Interviewer: The target is a pyridoxamine 5'-phosphate oxidase family protein from Aeromicrobium.

Target sequence: MSQTGPTVLDHDEALALLGAGVVGRIAFVDHDGTLQLVPVNYRELDGDVFWLTAAGGILARSADADQVAFQVDHHDDTFQSGWSILLRGRAEVVHDEGLAATLADRGLRPWAPGERTTLVRLRAAAMTGRRVRLAPA

Starting nanobody, numbered sequentially: QVQLQESGGGLVQPGGSLRLSCAASGSSILNAVLGWYRQAPGKQREPVAISLAKSLIDYAEPVKGRFTISRDNAQNKVYLQMNSLKPEDTAVYYCWLKRLRDGYTSWGQGTQVTVSS

Predicted starting complex, target first:
Amino acid sequence: MSQTGPTVLDHDEALALLGAGVVGRIAFVDHDGTLQLVPVNYRELDGDVFWLTAAGGILARSADADQVAFQVDHHDDTFQSGWSILLRGRAEVVHDEGLAATLADRGLRPWAPGERTTLVRLRAAAMTGRRVRLAPA
Amino acid sequence: QVQLQESGGGLVQPGGSLRLSCAASGSSILNAVLGWYRQAPGKQREPVAISLAKSLIDYAEPVKGRFTISRDNAQNKVYLQMNSLKPEDTAVYYCWLKRLRDGYTSWGQGTQVTVSS
């Protein structure tokens, strides 16, 4: 039986949890009206979320969208609870080699050797963190 | 390899207080789920408190309102403040850690808490 505390996280704690994750989801409306929802390997740096993508792929088109949402969560079965972090903002392609090297040191690297990739940044305009419960008290 | 070391257990009278401490080495607690379990003689090990994050805390019903889990990220420690202790709180208390990125779990060796007149 889950024992409740605050349902909404303060900003600093939500940011710390965002920095702890490695796989999340990107959602956006594509230029043809299709709602896209795509898992990504990501890293957080200074409140922004970064991922790598093949040029011209679905994730690269997120940089053209008016708004992008990003979500990451965790569940623990000890008391059937967890947390979820949601970001909203705009995505942009980044060509800064120094930033790419910093993110690679944090584990954001191409999975396919020799694959040409593009670095994308989500500039977060809003972040919310919430407790997630599966078995209410 | 993550190692956890508990301290602060002992003998205390009913109504008394104890503060358990758990020092982690080999991994940061910043990106981990942390908790305390206990095992009384002849019983299964049971969860007491879990910290999913600094402010995201769950307690077992028998300890709610009496026990408080907390973190010191700078010292890489987790604590269990135990107030209004009862004889039924007598158990070996174990610290544990589960790393968020890969689910690696580690347990401490345990510390004895005895609540008796």

Designer: Every structure and outcome here is computed, with nothing measured in an assay.

Interviewer: The first mutant changes the binder's V to S at position 33, L to I at 52, K to A at 54 and Y to T at 59. V33 rests on the target's H74, L52 on D76, S81 and G82; K54's backbone hydrogen-bonds to E13, and Y59 grazes F79. Is the prediction harmful or helpful?

Designer: Very harmful. No reliable binding pose emerges, and the blame can't be assigned to one replacement.

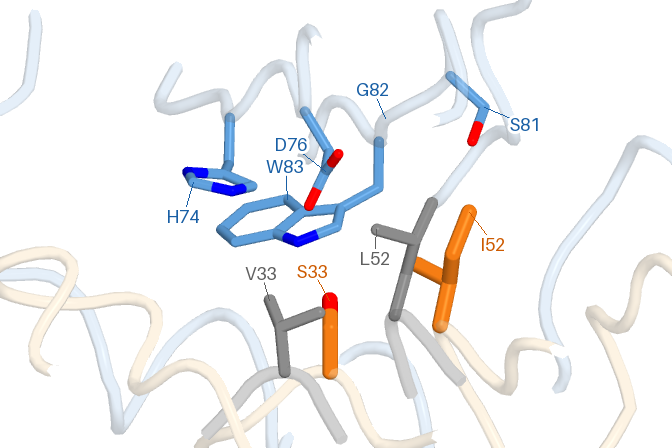
L to I at 52 and V to S at 33 near target H74, D76 and S81, with old side chains gray, new ones orange and target residues blue. The close-ups each come from a single predicted structure, whose polar contacts are dashed; the text counts only contacts that most of the models share.

Interviewer: Next come N to H at position 31, L to M at 52, K to P at 54 and I to T at 57. N31 touches target A20, and I57's backbone hydrogen-bonds to target R131. In what direction, if any, does predicted binding move?

Designer: It stays put, so the start remains our working design. H31 adds target G19, and flexible M52 reaches H74 and W83. T57 keeps the backbone bond, while proline, lacking an amide hydrogen, loses the one at 54. Gains and losses may cancel.

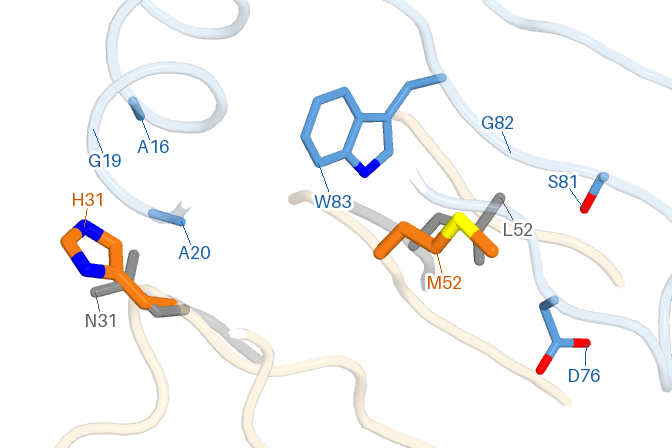
L to M at 52 and N to H at 31, with target A20, D76 and W83.

Interviewer: Suppose we introduce S to V at position 55, Y to F at 59, W to D at 96 and L to F at 100. S55 hydrogen-bonds to target E13 through backbone and side chain, W96 brushes D76, and L100 lies against H74. What is expected?

Designer: Binding would probably weaken sharply, with no dependable pose. Valine lacks the hydroxyl that suits E13, though that is only one possible cause.

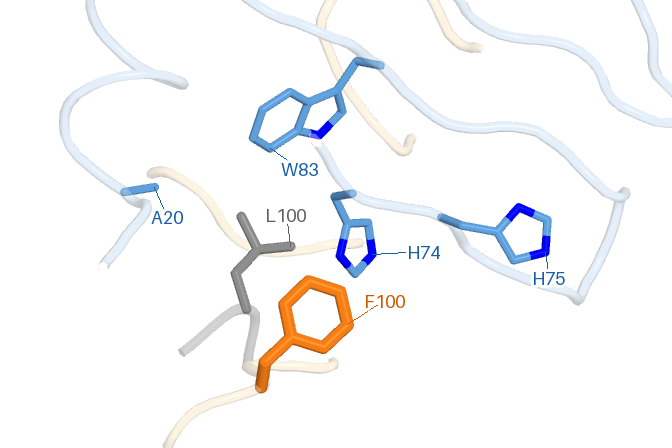
L to F at 100, laid onto the working design's pose near target H74 and W83.

Interviewer: Take V to T at position 33, L to M at 52, K to P at 54 and K to Y at 98, where the lysine has no stable contact. Is this mutant predicted to bind better?

Designer: No, comparably, so we don't keep it. T33 leaves target H74, which Y98 just skims. M52 reaches target W83, and P54 leans on E13. The hydrogen bond at 54 again looks dispensable.

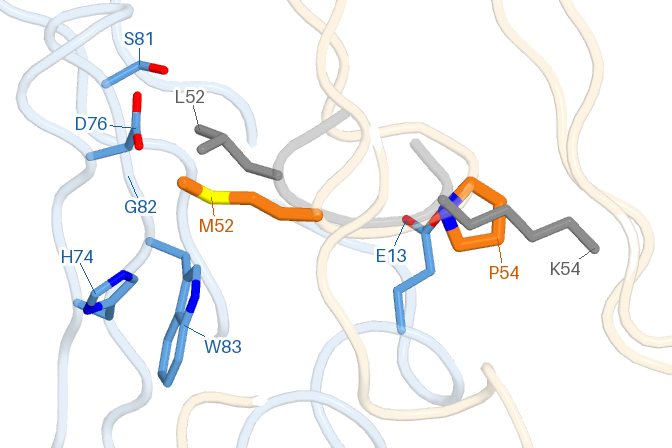
L to M at 52 and K to P at 54, with target E13, D76 and W83.

Interviewer: Now L to E at position 52, K to R at 54, S to A at 55 and D to L at 58. In CDR2, D58 touches target Q3 and F79, hydrogen-bonds to S81 and forms a salt bridge with R131. Is the set predicted to help or harm?

Designer: To harm, greatly, leaving no credible pose. It removes polar groups at 55 and 58 and puts an acid where L52 meets the target's acidic D76. Any of these might contribute.

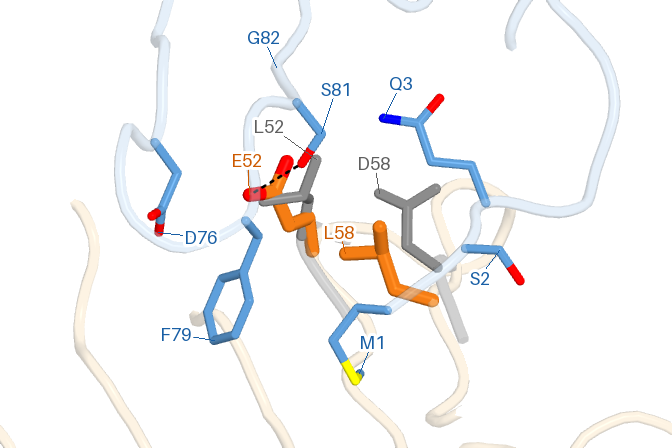
D to L at 58 and L to E at 52, with target D76, F79 and S81.

Interviewer: Consider L to Y at position 56, D to M at 58, Y to S at 59 and K to D at 98. L56 nestles against target L9, W83 and R131. Which way does modelled binding go?

Designer: Downward. Y56 hydrogen-bonds to the target backbone at G82 and V132 but leaves L9 and W83. M58 touches F79 and S81 without the salt bridge. The new bonds perhaps fail to repay the combined losses.

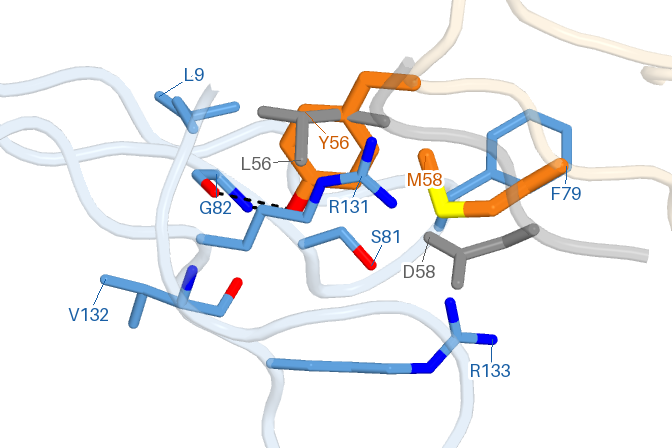
L to Y at 56 and D to M at 58, with target L9, G82, R131 and V132.

Interviewer: What would you expect from L to K at position 30, L to W at 52, Y to F at 104 and T to I at 105? Of these, only L52 steadily contacts the target, around D76, S81 and G82.

Designer: Much weaker predicted binding, with no settled pose. Tryptophan may be too bulky there, although the other replacements could matter indirectly.

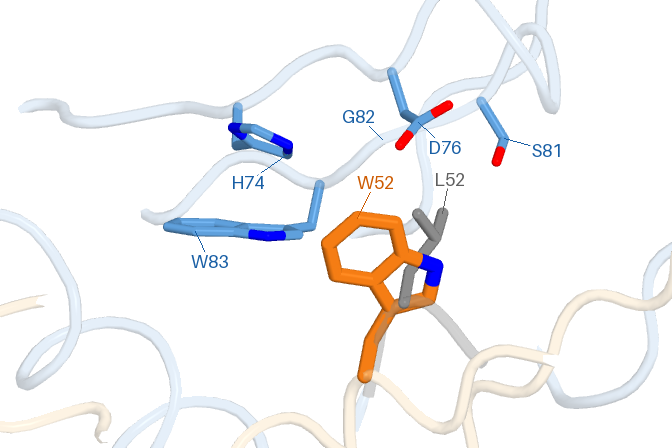
L to W at 52, with target D76, S81 and G82.

Interviewer: How about N to Q at position 31, V to Y at 33, S to T at 55 and L to R at 56? The originals meet target A20, H74, E13 and the L9–W83 patch, respectively. Is this a better binder in the prediction?

Designer: No, far worse, with no trustworthy pose. Arginine would bring charge to a greasy patch beside the target's positive R131, a plausible but unproven culprit.

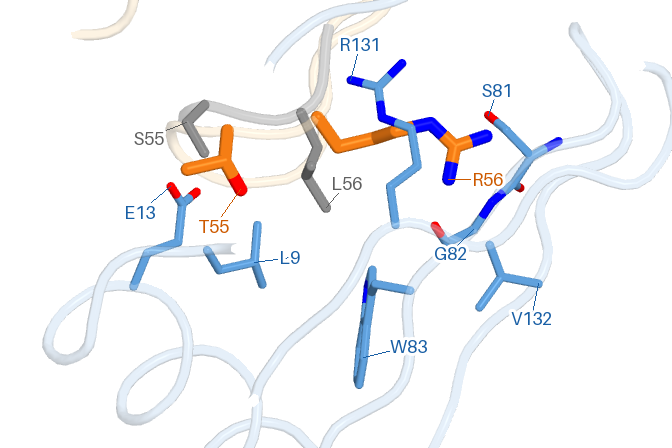
L to R at 56 and S to T at 55, laid onto the working design's pose near target L9, E13 and R131.

Interviewer: Then L to D at position 56 alone, replacing the leucine against target L9, W83 and R131. Is that computed to be harmful or helpful?

Designer: Severely harmful. This single replacement leaves no convincing pose. Even with R131 nearby, a short acid seems a poor substitute for hydrocarbon covering L9 and W83.

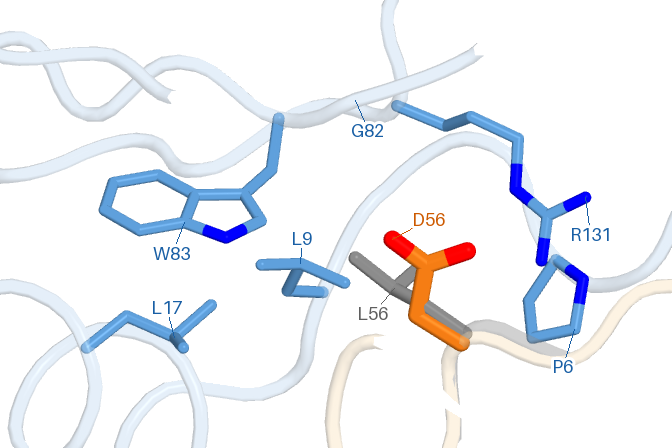
L to D at 56, laid onto the working design's pose near target L9, W83 and R131.

Interviewer: And S to T at position 55 alone, where serine hydrogen-bonds to target E13? Does predicted binding move?

Designer: Hardly, and serine stays. Threonine preserves the bonds and adds some packing on E13, probably because it retains the hydroxyl. So it is unlikely to explain the earlier failure with R56 by itself.

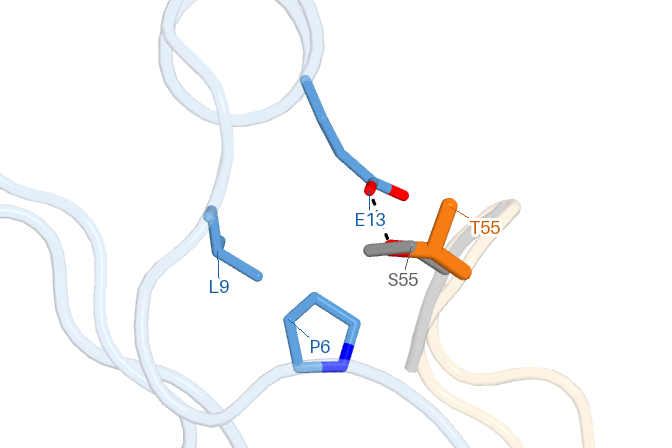
S to T at 55, with target P6, L9 and E13.

Interviewer: Suppose we make I to Y at position 50. The isoleucine sits against the target's loop residues T78 and F79. What happens in the model?

Designer: Binding weakens. Tyrosine keeps those contacts and reaches target M1, but the binder's D58 loses its bonds to S81 and R131, and its P47 leaves T78. The larger ring appears to disturb its neighbours.

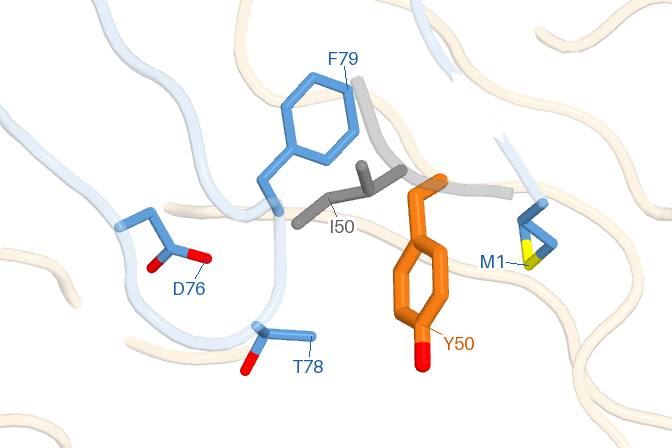
I to Y at 50, with target M1, T78 and F79.

Interviewer: Now N to H at position 31 alone, in CDR1, where asparagine touches A20 on a target helix. Is this mutant predicted to bind better?

Designer: Yes, and it becomes the working design. Histidine also touches A20, so the contacts don't explain the gain. Its ring may simply cover that small side chain better.

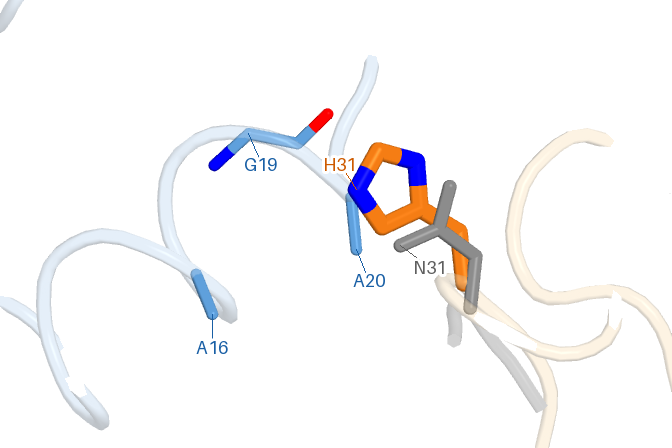
N to H at 31, with target A16, G19 and A20.

Interviewer: On that background come L to Q at position 52, L to I at 56, I to T at 57 and D to W at 58. The leucines contact the same target patches as before, I57 now only grazes R131, and D58 pairs with both R131 and R133. Is the predicted effect harmful or helpful?

Designer: Helpful, and all four carry forward. The pose shifts. Q52 hydrogen-bonds to target S81, I56 retains leucine's partners, and H31 gains a bond to A16's backbone. T57 has no lasting contact, and W58 rests on F79. The salt bridges are evidently not essential here, but no replacement can claim the gain alone.

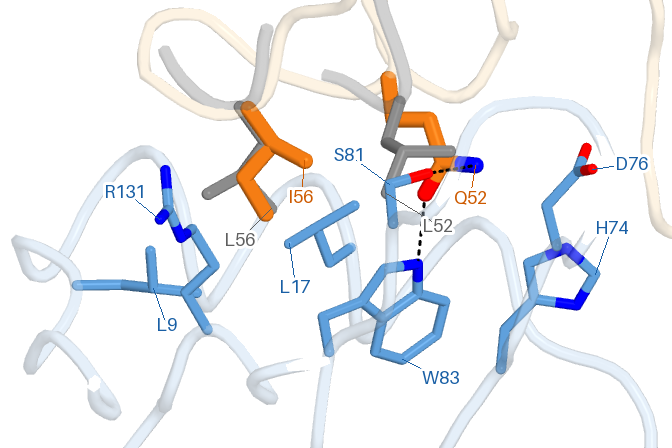
L to I at 56 and L to Q at 52, with target L9, S81 and W83.

Interviewer: Next are H to Y at position 31, S to T at 55, L to N at 100 and R to F at 101. H31 covers target A16, G19 and A20, and S55 bonds to E13. In CDR3, L100 touches H74, while R101 meets V22 and the like-charged R43. Where does predicted binding head?

Designer: Steeply downward. T55 adds bonds to target R131, but Y31 loses the bond to A16, N100 leaves H74, and F101 only brushes V22. Those losses together probably outweigh any relief from charge repulsion.

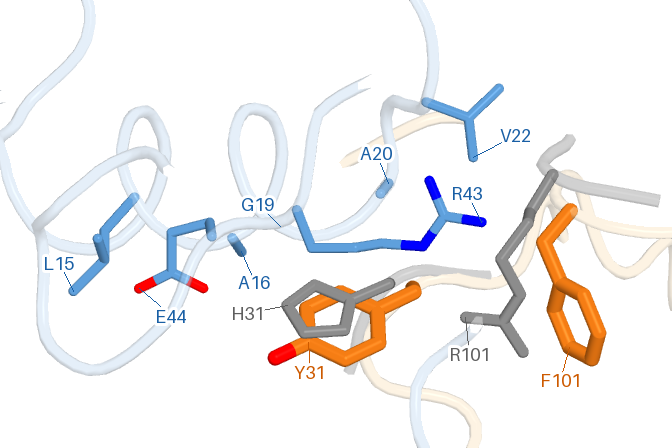
H to Y at 31 and R to F at 101, with target A16, V22 and R43.

Interviewer: Suppose we introduce Q to T at position 52, K to H at 54, I to F at 56 and W to K at 58. The current residues engage target S81, E13, the L9–W83 patch and F79, respectively. What is the forecast?

Designer: Far weaker binding, with no reliable pose. F56 might crowd its patch, and K58 might repel the target's arginines, but I can't separate the effects.

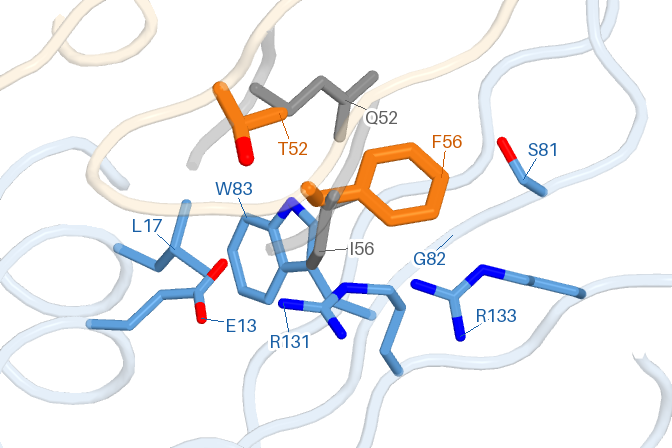
I to F at 56 and Q to T at 52, with target S81, W83 and R131.

Interviewer: What about A to G at position 53, removing the methyl that touches target L17? Is that predicted to be better?

Designer: No, about equal, so alanine stays. Glycine loses L17 and merely skims target E13, suggesting the methyl contributes little.

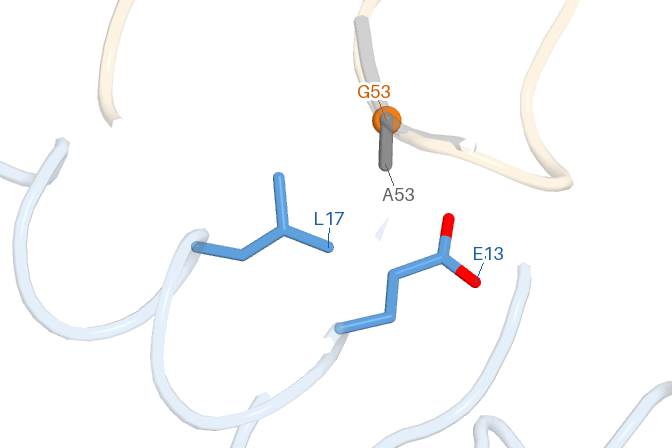
A to G at 53, with target E13 and L17.

Interviewer: Take A to D at position 32, V to T at 33, A to G at 53 and W to D at 58. A32 and V33 currently lack stable contacts; A53 touches target L17, and W58 touches F79. Harmful or helpful, as modelled?

Designer: Helpful, and all four are kept. D58 regains its bonds to target S81, R131 and R133, and Q52 now engages W83 and S81's backbone. D32 and T33 make no lasting contact, and G53 only grazes E13. Restored charge pairing is a plausible reason, though it isn't isolated.

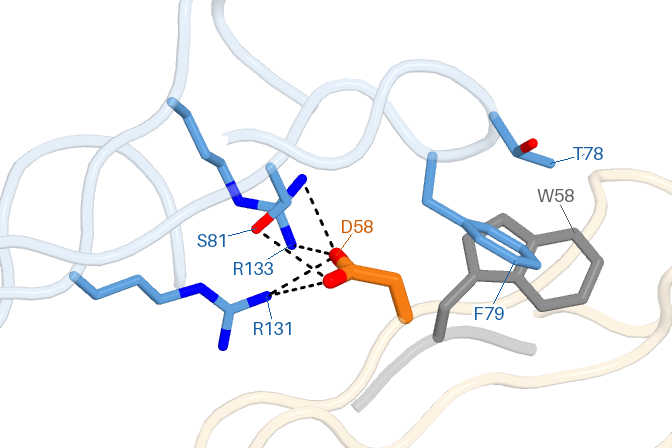
W to D at 58, with target F79, S81, R131 and R133.

Interviewer: Which design is best overall?

Designer: That last mutant, with a confidently modelled interface and far better predicted binding than the start.

Final sequence: QVQLQESGGGLVQPGGSLRLSCAASGSSILHDTLGWYRQAPGKQREPVAISQGKSITDYAEPVKGRFTISRDNAQNKVYLQMNSLKPEDTAVYYCWLKRLRDGYTSWGQGTQVTVSS

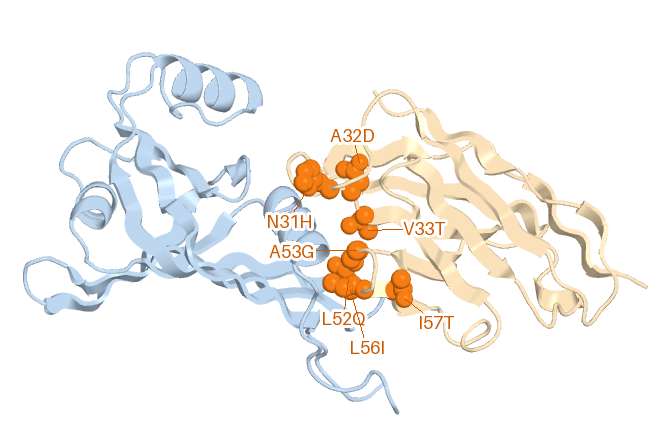
The whole final complex, target pale blue and binder pale orange, with side chains that differ from the start as orange spheres.

Interviewer: So what does this target want from a binder?

Designer: The predictions favor an interface centred on CDR2: a branched hydrocarbon, leucine or isoleucine, at 56 against target L9 and W83, and a small hydroxyl at 55 for E13. Aspartate at 58 suits the target's arginines, although tryptophan can work. Position 52 accepts leucine, methionine or glutamine, while 53 and 54 allow some variation.

Around that core, they favor histidine at 31 on the target helix, binder P47 and I50 against target F79, and binder L100 against H74. Binder R101 bonds to the target backbone at G19, G21 and Y42 despite nearby R43.

The clearest things to avoid are aspartate at 56 and tyrosine at 50, each predicted to hurt alone. Arginine or aromatics at 56, tryptophan or glutamate at 52, and losing the hydroxyl at 55 are also suspect, but only from combined replacements.